The antibody Fv in this example covers a mixed surface on a DUF6881 domain-containing protein from Chitinophaga. Strands present aromatic and aliphatic side chains among lysines and an arginine, while neighboring helices supply aspartates and a glutamate. All structures and binding effects described here are computed, and none is measured.

Target: MRYLKVIWMHNFDDEPQFIYSEIGDDAYELRKVEIYKDRSFGVASQEFEFGGTALADQQIPDVDAIAGDAEFLPKEITRDEFEDVWSGCINYLAKKR

Starting Fv: VH: EVQLVQSGAEVKKPGESLKISCKGSGYTFTSYSTHWVRQAPGQRLEWMGSIYTKNGITAYNQKFKDRFVFSLDTSVSTAYLQISSLKAEDTAVYYCARENVDYLDYWGQGTTVTVSS VL: DIQMTQSPSSVSASVGDRVTITCSASQGLVVFVNWYQQKPGKAPKLLIYHFKRLQSGVPSRFSGSGSGTDFTLTISSLQPEDFATYYCQYGLDMPLTFGGGTKLEIK

Predicted starting complex, target first:
Amino acid sequence: MRYLKVIWMHNFDDEPQFIYSEIGDDAYELRKVEIYKDRSFGVASQEFEFGGTALADQQIPDVDAIAGDAEFLPKEITRDEFEDVWSGCINYLAKKR
Amino acid sequence: EVQLVQSGAEVKKPGESLKISCKGSGYTFTSYSTHWVRQAPGQRLEWMGSIYTKNGITAYNQKFKDRFVFSLDTSVSTAYLQISSLKAEDTAVYYCARENVDYLDYWGQGTTVTVSS
Amino acid sequence: DIQMTQSPSSVSASVGDRVTITCSASQGLVVFVNWYQQKPGKAPKLLIYHFKRLQSGVPSRFSGSGSGTDFTLTISSLQPEDFATYYCQYGLDMPLTFGGGTKLEIK
Repeated sequence: MRYLKVIWMHNFDDEPQFIYSEIGDDAYELRKVEIYKDRSFGVASQEFEFGGTALADQQIPDVDAIAGDAEFLPKEITRDEFEDVWSGCINYLAKKR
Repeated sequence: EVQLVQSGAEVKKPGESLKISCKGSGYTFTSYSTHWVRQAPGQRLEWMGSIYTKNGITAYNQKFKDRFVFSLDTSVSTAYLQISSLKAEDTAVYYCARENVDYLDYWGQGTTVTVSS
Repeated sequence: DIQMTQSPSSVSASVGDRVTITCSASQGLVVFVNWYQQKPGKAPKLLIYHFKRLQSGVPSRFSGSGSGTDFTLTISSLQPEDFATYYCQYGLDMPLTFGGGTKLEIK
């Protein structure tokens, strides 16, 4: 299991700026959070999608490969750090419903 | 043991320049962004910006985009803050800090800068 | 930009008191709020991250909570070493913003 935070450097309002990913041992994404400039967000897992966010259909490269593109600023994070962001989004959605 | 050690206090005159260093140890320097935070006497903490130590990409608070330059020397695990054309209002303590995920978990001891005629 | 509004600006309290400091964000998610302690002449020190998680080495008398855009830092039984200024901070990198600080003084 790997966990990533990626900052995507761009000026578009309709693309995410922060991407958090849970990545399985086969390098496929299991959960994803996307956060936009206006602080709106999307989430995805195998069972659930919200906010236009979907799991990647390609294997996720390692952190050094992602960093090879200057638009992306990746960082490895812990499971607990990812889970806090995921739970924050899920709890927010539960309160709004 | 994670540490950030900054260069010593500076006393300068208006119009001069200075360069503050921030050396990280006890961690892989290129795995954590370095942030710069200013605190004028008696004032709140003010974020100046950051530098991504893996590739040197900077993000500046717009207020500090003019005379303030962040740089790196990754061979010695050191970040730098350069201030040019110093003004009296640059009198402050300047901190470097390491970002972990979305919080600043370790801070340098601060570098006191005094700009007076 | 997210604005962080802290209150009160100062608090006088006695050793053993329960102290609560509040912070409001103009928007955002509670998970991104952090708290720092700064003693006079010293660098800030991370106390709480992700609104409720204690940083390693922080005493359990410190706790954080939040709902919506309102966040609190609580010291359950004030100790002499807790006299400091406390800052909340929104942690997403666009730009990072700090609250105005709350100075905690001994009566």

H: and L: mark heavy- and light-chain residues, numbered sequentially along each chain; target residues have no prefix. Each variant is built on and compared with the parent, the best design so far.

Variant 1 is H:Y32K + H:E99T + H:Y103K + L:D93F. In the parent, H:Y32 rests against K75, H:Y103 hydrogen-bonds to E81, L:D93 grazes F18, and H:E99 has no stable partner. The result is a large predicted loss, with no reliable binding geometry. The lysine at H:32 might repel K75, but no single mutation can be blamed.

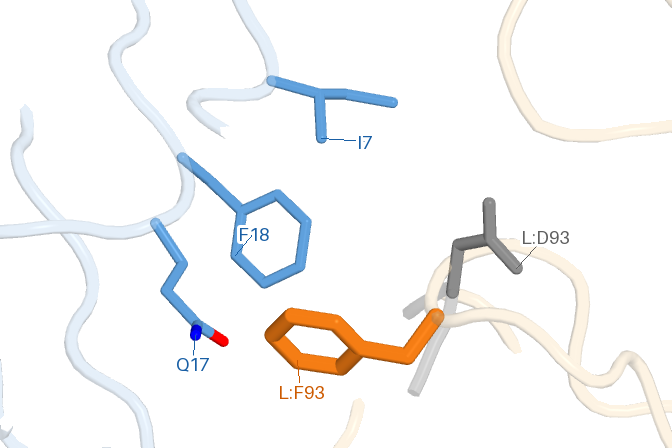
L:D93F near I7, Q17 and F18, with the old side chain gray, the new one orange and target residues blue. In every panel, a dashed line is a polar contact in that particular model; the discussion ignores those that don't recur across predictions.

Variant 2, H:N100K + H:D102Y + L:R53W + L:D93S, replaces the L:R53 salt bridge to D84 and faint contacts with K75, K5, Y20 and F18. It is predicted to bind far worse. The Fv docks differently, with H:Y102 against I35 and R39, and L:W53 against D80 and E81 while hydrogen-bonding to D84. Disrupted charge pairing may be responsible.

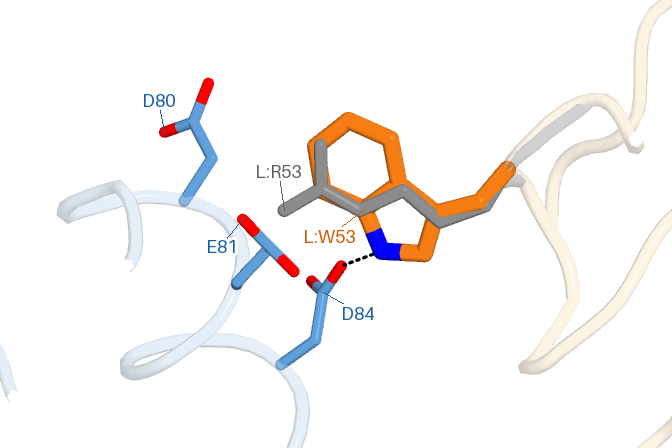
L:R53W near D80, E81 and D84, with the parent superimposed on the variant's pose.

Variant 3 changes only an asparagine that brushes L73, through H:N55L in CDR-H2. This is expected to hurt badly. Leucine touches L73 just as lightly, so the contacts do not explain the loss.

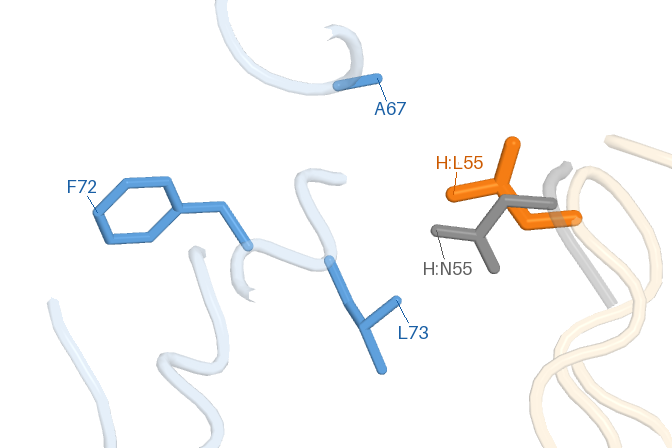
H:N55L beside A67, F72 and L73.

Variant 4 combines H:K54Y + H:E99D + L:Y90W + L:D93M. H:K54 lies against A67, while L:Y90 and L:D93 skim R39 and F18. The set is predicted to be strongly deleterious, and the modelled complex is too uncertain to show why.

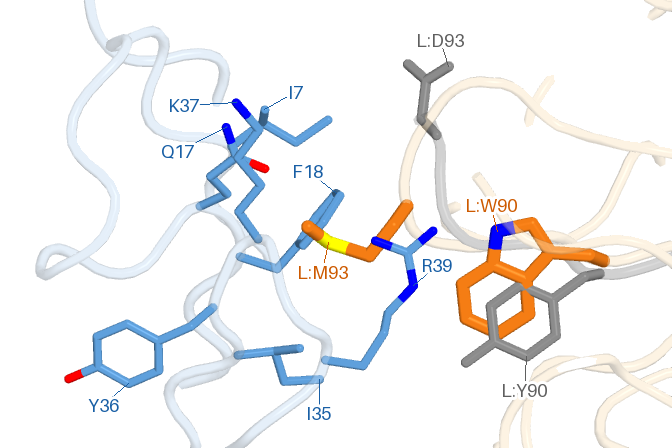
L:D93M + L:Y90W overlaid on the parent's pose, near F18, I35 and R39.

Variant 5 carries H:N100D + H:D102S + L:L29F + L:M94W. Of the original residues, only L:L29 makes substantial contact, with F41 and Y92. The mutations are predicted to diminish binding sharply. No dependable pose emerges, so crowding by the larger aromatic rings is only a guess.

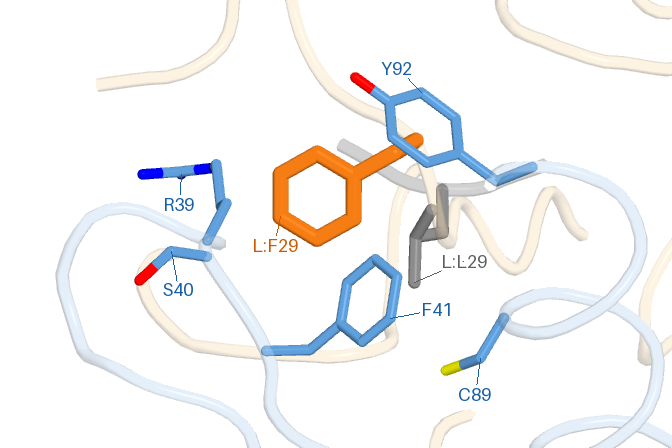
L:L29F among R39, F41, C89 and Y92.

Variant 6, H:Y52F + H:N55Q + L:L29I + L:R53H, alters residues touching I7, L73, F41 and Y92, plus the arginine paired with D84. A large predicted loss follows, again without a trustworthy pose. Histidine is shorter than arginine and mostly uncharged, so it may replace that salt bridge poorly.

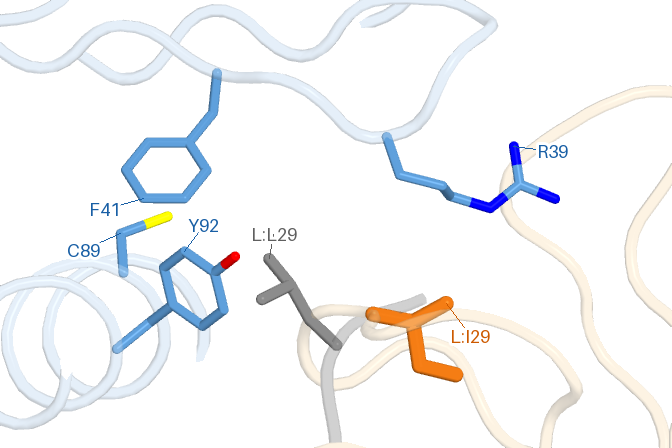
L:L29I near R39, F41, C89 and Y92.

Variant 7 is L:Y90I, at a CDR-L3 tyrosine that only just reaches R39. It is predicted to bind much worse. Isoleucine keeps that marginal contact, and L:F32 gains one with D84, but H:Y103, L:L29 and L:V31 lose interactions with E81, F41 and V85, respectively. The tyrosine may help position the surrounding loops.

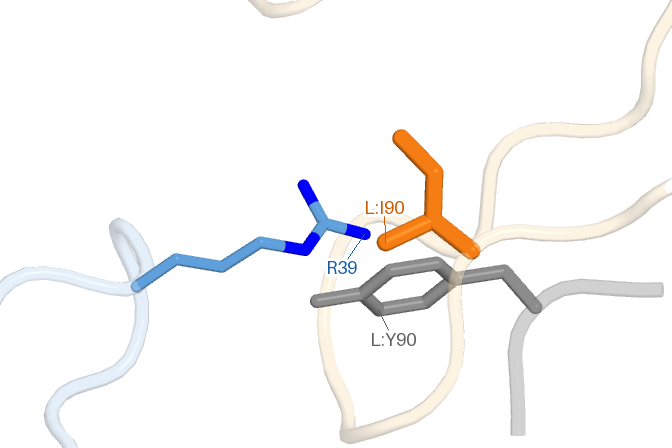
L:Y90I next to R39.

Variant 8 introduces H:N55L + H:V101N + L:Q27Y + L:M94W. H:V101 contacts I77 and hydrogen-bonds to K5 through its backbone; the others graze L73 or R39. The combination is expected to hurt greatly. Yet H:N101 hydrogen-bonds to E81, H:L55 meets A70, and L:Y27 leans on R39. Added contacts need not mean improvement, and H:N55L, unfavorable alone, may contribute to the loss.

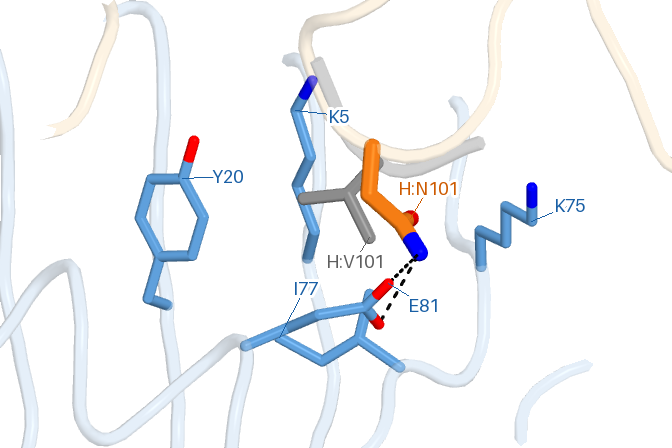
H:V101N with K5, Y20, I77 and E81.

Variant 9, H:N100G, removes a CDR-H3 side chain that lightly touches K75. It is predicted to boost binding and becomes the parent. Glycine adds no contact itself, but H:E99 now pairs with K5, H:Y52 hydrogen-bonds to the P74 backbone, and L:R53 settles against D84. The H:V101 bond to K5 and the L:H50 contact with E81 disappear. Glycine's backbone freedom plausibly lets the loop seat differently.

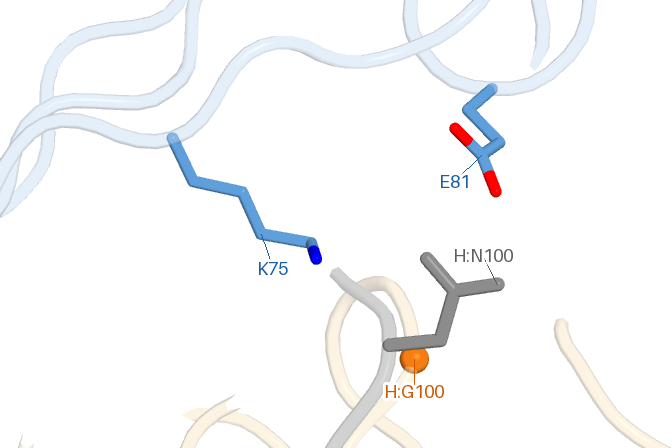
H:N100G near K75 and E81.

Variant 10 adds H:Y32I + H:K54R + H:Y103R + L:Q27K. In this parent, H:Y32 skims K75, H:K54 skims D64 and A67, H:Y103 hydrogen-bonds to E81, and L:Q27 rests on R39. The set is predicted to be beneficial, and all four mutations carry forward. H:R54 and H:R103 form salt bridges with D64 and E81, while H:I32 and L:K27 hardly engage. The new charge pairs may outweigh a lost one between L:D93 and R39.

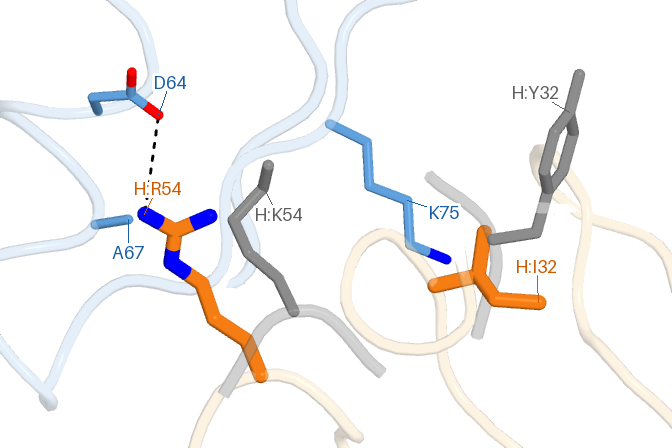
H:K54R + H:Y32I with D64, A67 and K75.

Variant 11 is the reversion H:R103Y, at the arginine paired with E81. It is predicted to bind worse, so arginine stays. Tyrosine offers a hydrogen bond in place of the salt bridge, and packing elsewhere on A70, Y20 and D80 is lost. This isolated change suggests that arginine's charge and reach suit E81.

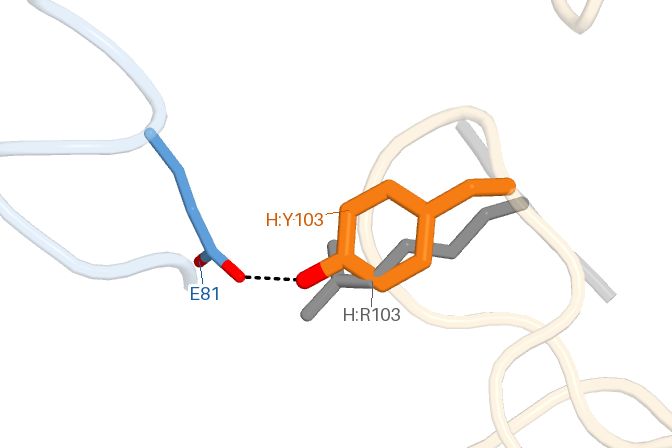
H:R103Y beside E81.

Variant 12 is H:I32D + H:L104F + L:V30L + L:L96Y. H:I32 grazes K75, and the other three have no persistent target contact. A predicted gain makes this the new parent. H:D32 forms a salt bridge with K75, L:L30 takes over F41 from L:L29, and L:Y90 and the L:G28 backbone engage R39, although H:E99 releases K5. Complementary charge and leucine's longer reach are likely contributors. H:F104 and L:Y96 still lack stable target contacts, so any effect of theirs is probably indirect.

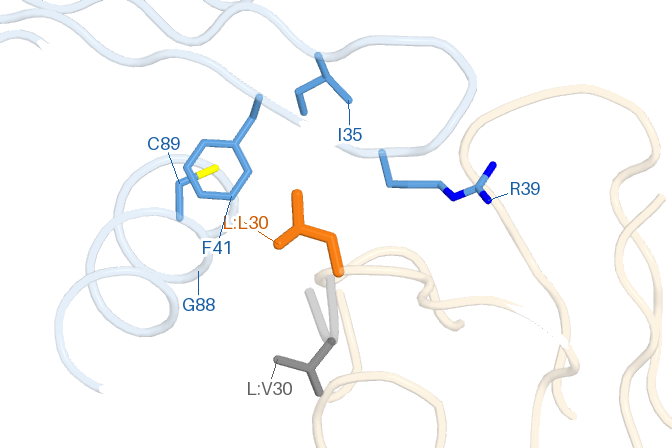
L:V30L among I35, R39, F41 and G88.

Variant 13 brings H:V101M + L:K27R + L:F32Y + L:L92F. H:V101 sits against I77 and E81, L:F32 against Y20, I35 and V85, and L:L92 against F18; L:K27 brushes R39. The changes are predicted to diminish binding severely. H:M101 and L:F92 touch more of the target, but L:R27 lies close to the like-charged R39, and L:Y32 trades Y20 and I35 for hydrogen bonds to the D84 and V85 backbone. Repulsion and disturbed hydrophobic packing could both matter.

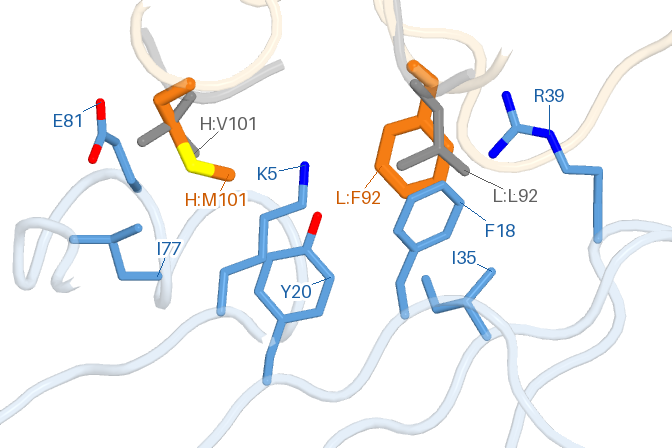
H:V101M + L:L92F with K5, F18, Y20, I35, I77 and E81.

In variant 14, H:N55S + H:R103N + L:Y90L + L:L92T, the original residues respectively graze L73, pair with E81, hydrogen-bond to R39 and contact F18. The set is expected to hurt. H:S55 bonds to the A70 backbone and L:T92 retains F18, but H:N103 loses E81 and L:L90 scarcely reaches R39. These losses fit the earlier single mutations at H:103 and L:90.

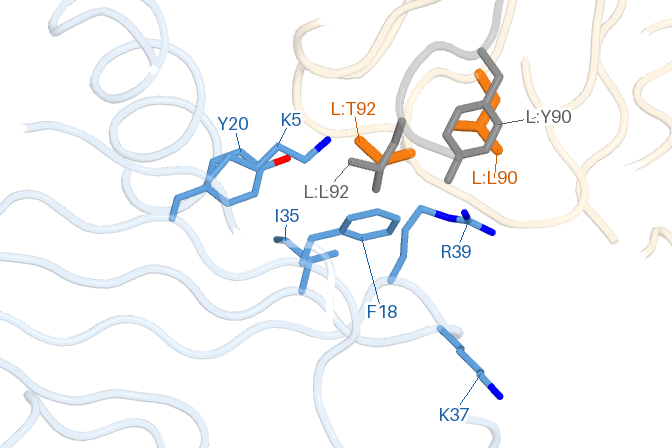
L:L92T + L:Y90L near F18, Y20, I35 and R39.

Variant 15 is H:D102Y + L:Y49H + L:Y90F + L:L92R. H:D102 now pairs with K5 and hydrogen-bonds to Y20, L:Y49 skims E81 and D84, L:Y90 bonds to R39, and L:L92 covers F18. The predicted loss is large, and no credible pose remains. Removing those polar bonds while placing a charge beside F18 is a possible cause.

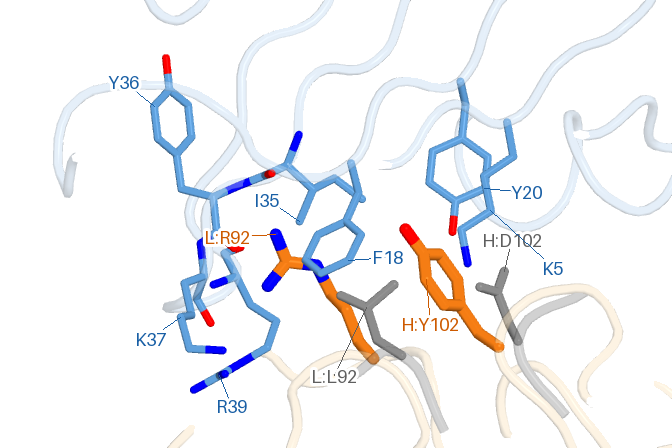
L:L92R + H:D102Y overlaid on the parent's pose, near K5, F18, Y20 and R39.

Variant 16, H:Y52Q + H:R54L + L:L30I + L:D93E, changes residues resting on L73, A67, F41 and F18, respectively. It is predicted to be deleterious. L:E93 gains a salt bridge with R39, but both mutated CDR-H2 residues largely disengage, L:I30 shifts to I35 and G88, and H:D102 loses its bonds to K5 and Y20. The new charge pair apparently cannot compensate.

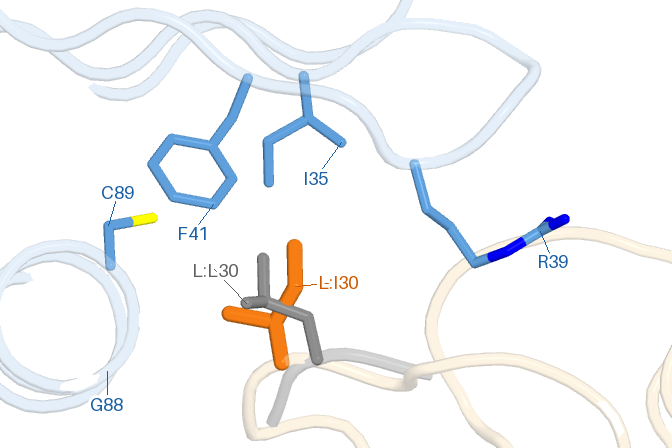
L:L30I among I35, R39, F41 and G88.

Variant 17 combines H:D32Y + H:R54K + H:D102N + H:R103Y. H:R54 contacts A67, and the others form salt bridges with K75, K5 and E81. It is predicted to bind far worse. The neutral replacements keep packing on K75 and hydrogen bonds to Y20 and E81, and salt bridges appear elsewhere, including H:K54 with D64. This suggests that the location of a charge pair matters, though the individual effects cannot be separated.

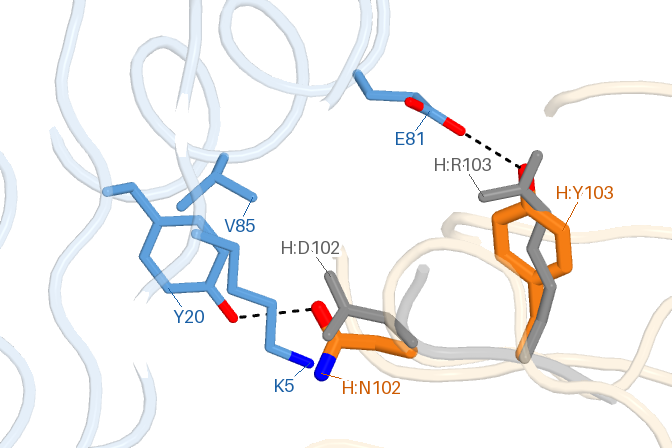
H:D102N + H:R103Y with K5, Y20, E81 and V85.

The best design overall is variant 12, which has a confidently modelled interface and is predicted to bind far better than the start. It carries H:Y32D + H:K54R + H:N100G + H:Y103R + H:L104F + L:Q27K + L:V30L + L:L96Y.

Final Fv: VH: EVQLVQSGAEVKKPGESLKISCKGSGYTFTSDSTHWVRQAPGQRLEWMGSIYTRNGITAYNQKFKDRFVFSLDTSVSTAYLQISSLKAEDTAVYYCAREGVDRFDYWGQGTTVTVSS VL: DIQMTQSPSSVSASVGDRVTITCSASKGLLVFVNWYQQKPGKAPKLLIYHFKRLQSGVPSRFSGSGSGTDFTLTISSLQPEDFATYYCQYGLDMPYTFGGGTKLEIK

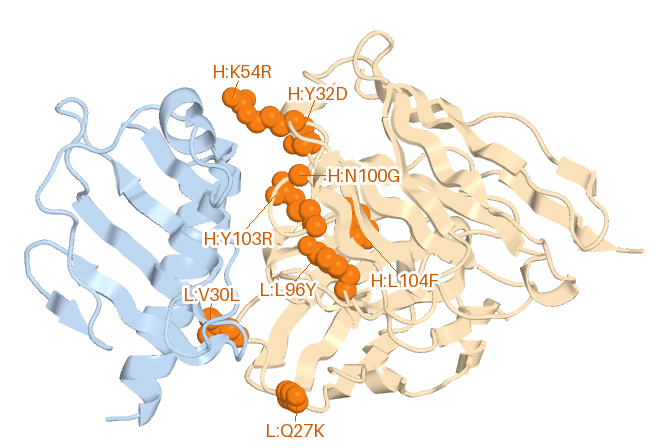
The final complex, with the target pale blue, the binder pale orange and side chains that differ from the start as orange spheres.

The predictions favor a binder that answers this target's charges locally: aspartates at H:32 and H:102 for K75 and K5, arginine at H:103 for E81, and arginine at L:53 for D80 and D84. They also favor glycine at H:100, in a loop whose backbone bonds to K75, and tyrosine at L:90 beside R39. Single mutations support H:G100, H:R103, L:Y90 and the retention of H:N55; the other preferences are inferred from combinations and modelled contacts.

For the nonpolar patches, the favored residues are hydrophobic or aromatic: L:L30 on F41, L:F32 on Y20, I35 and V85, L:L92 on F18, H:V101 on I77 and H:Y52 on L73. The models argue against neutralizing the salt bridges, pressing positive charges close to K75 or R39, and enlarging side chains merely to add contact. Even residues that hardly touch the target, such as H:N55, can be costly to replace.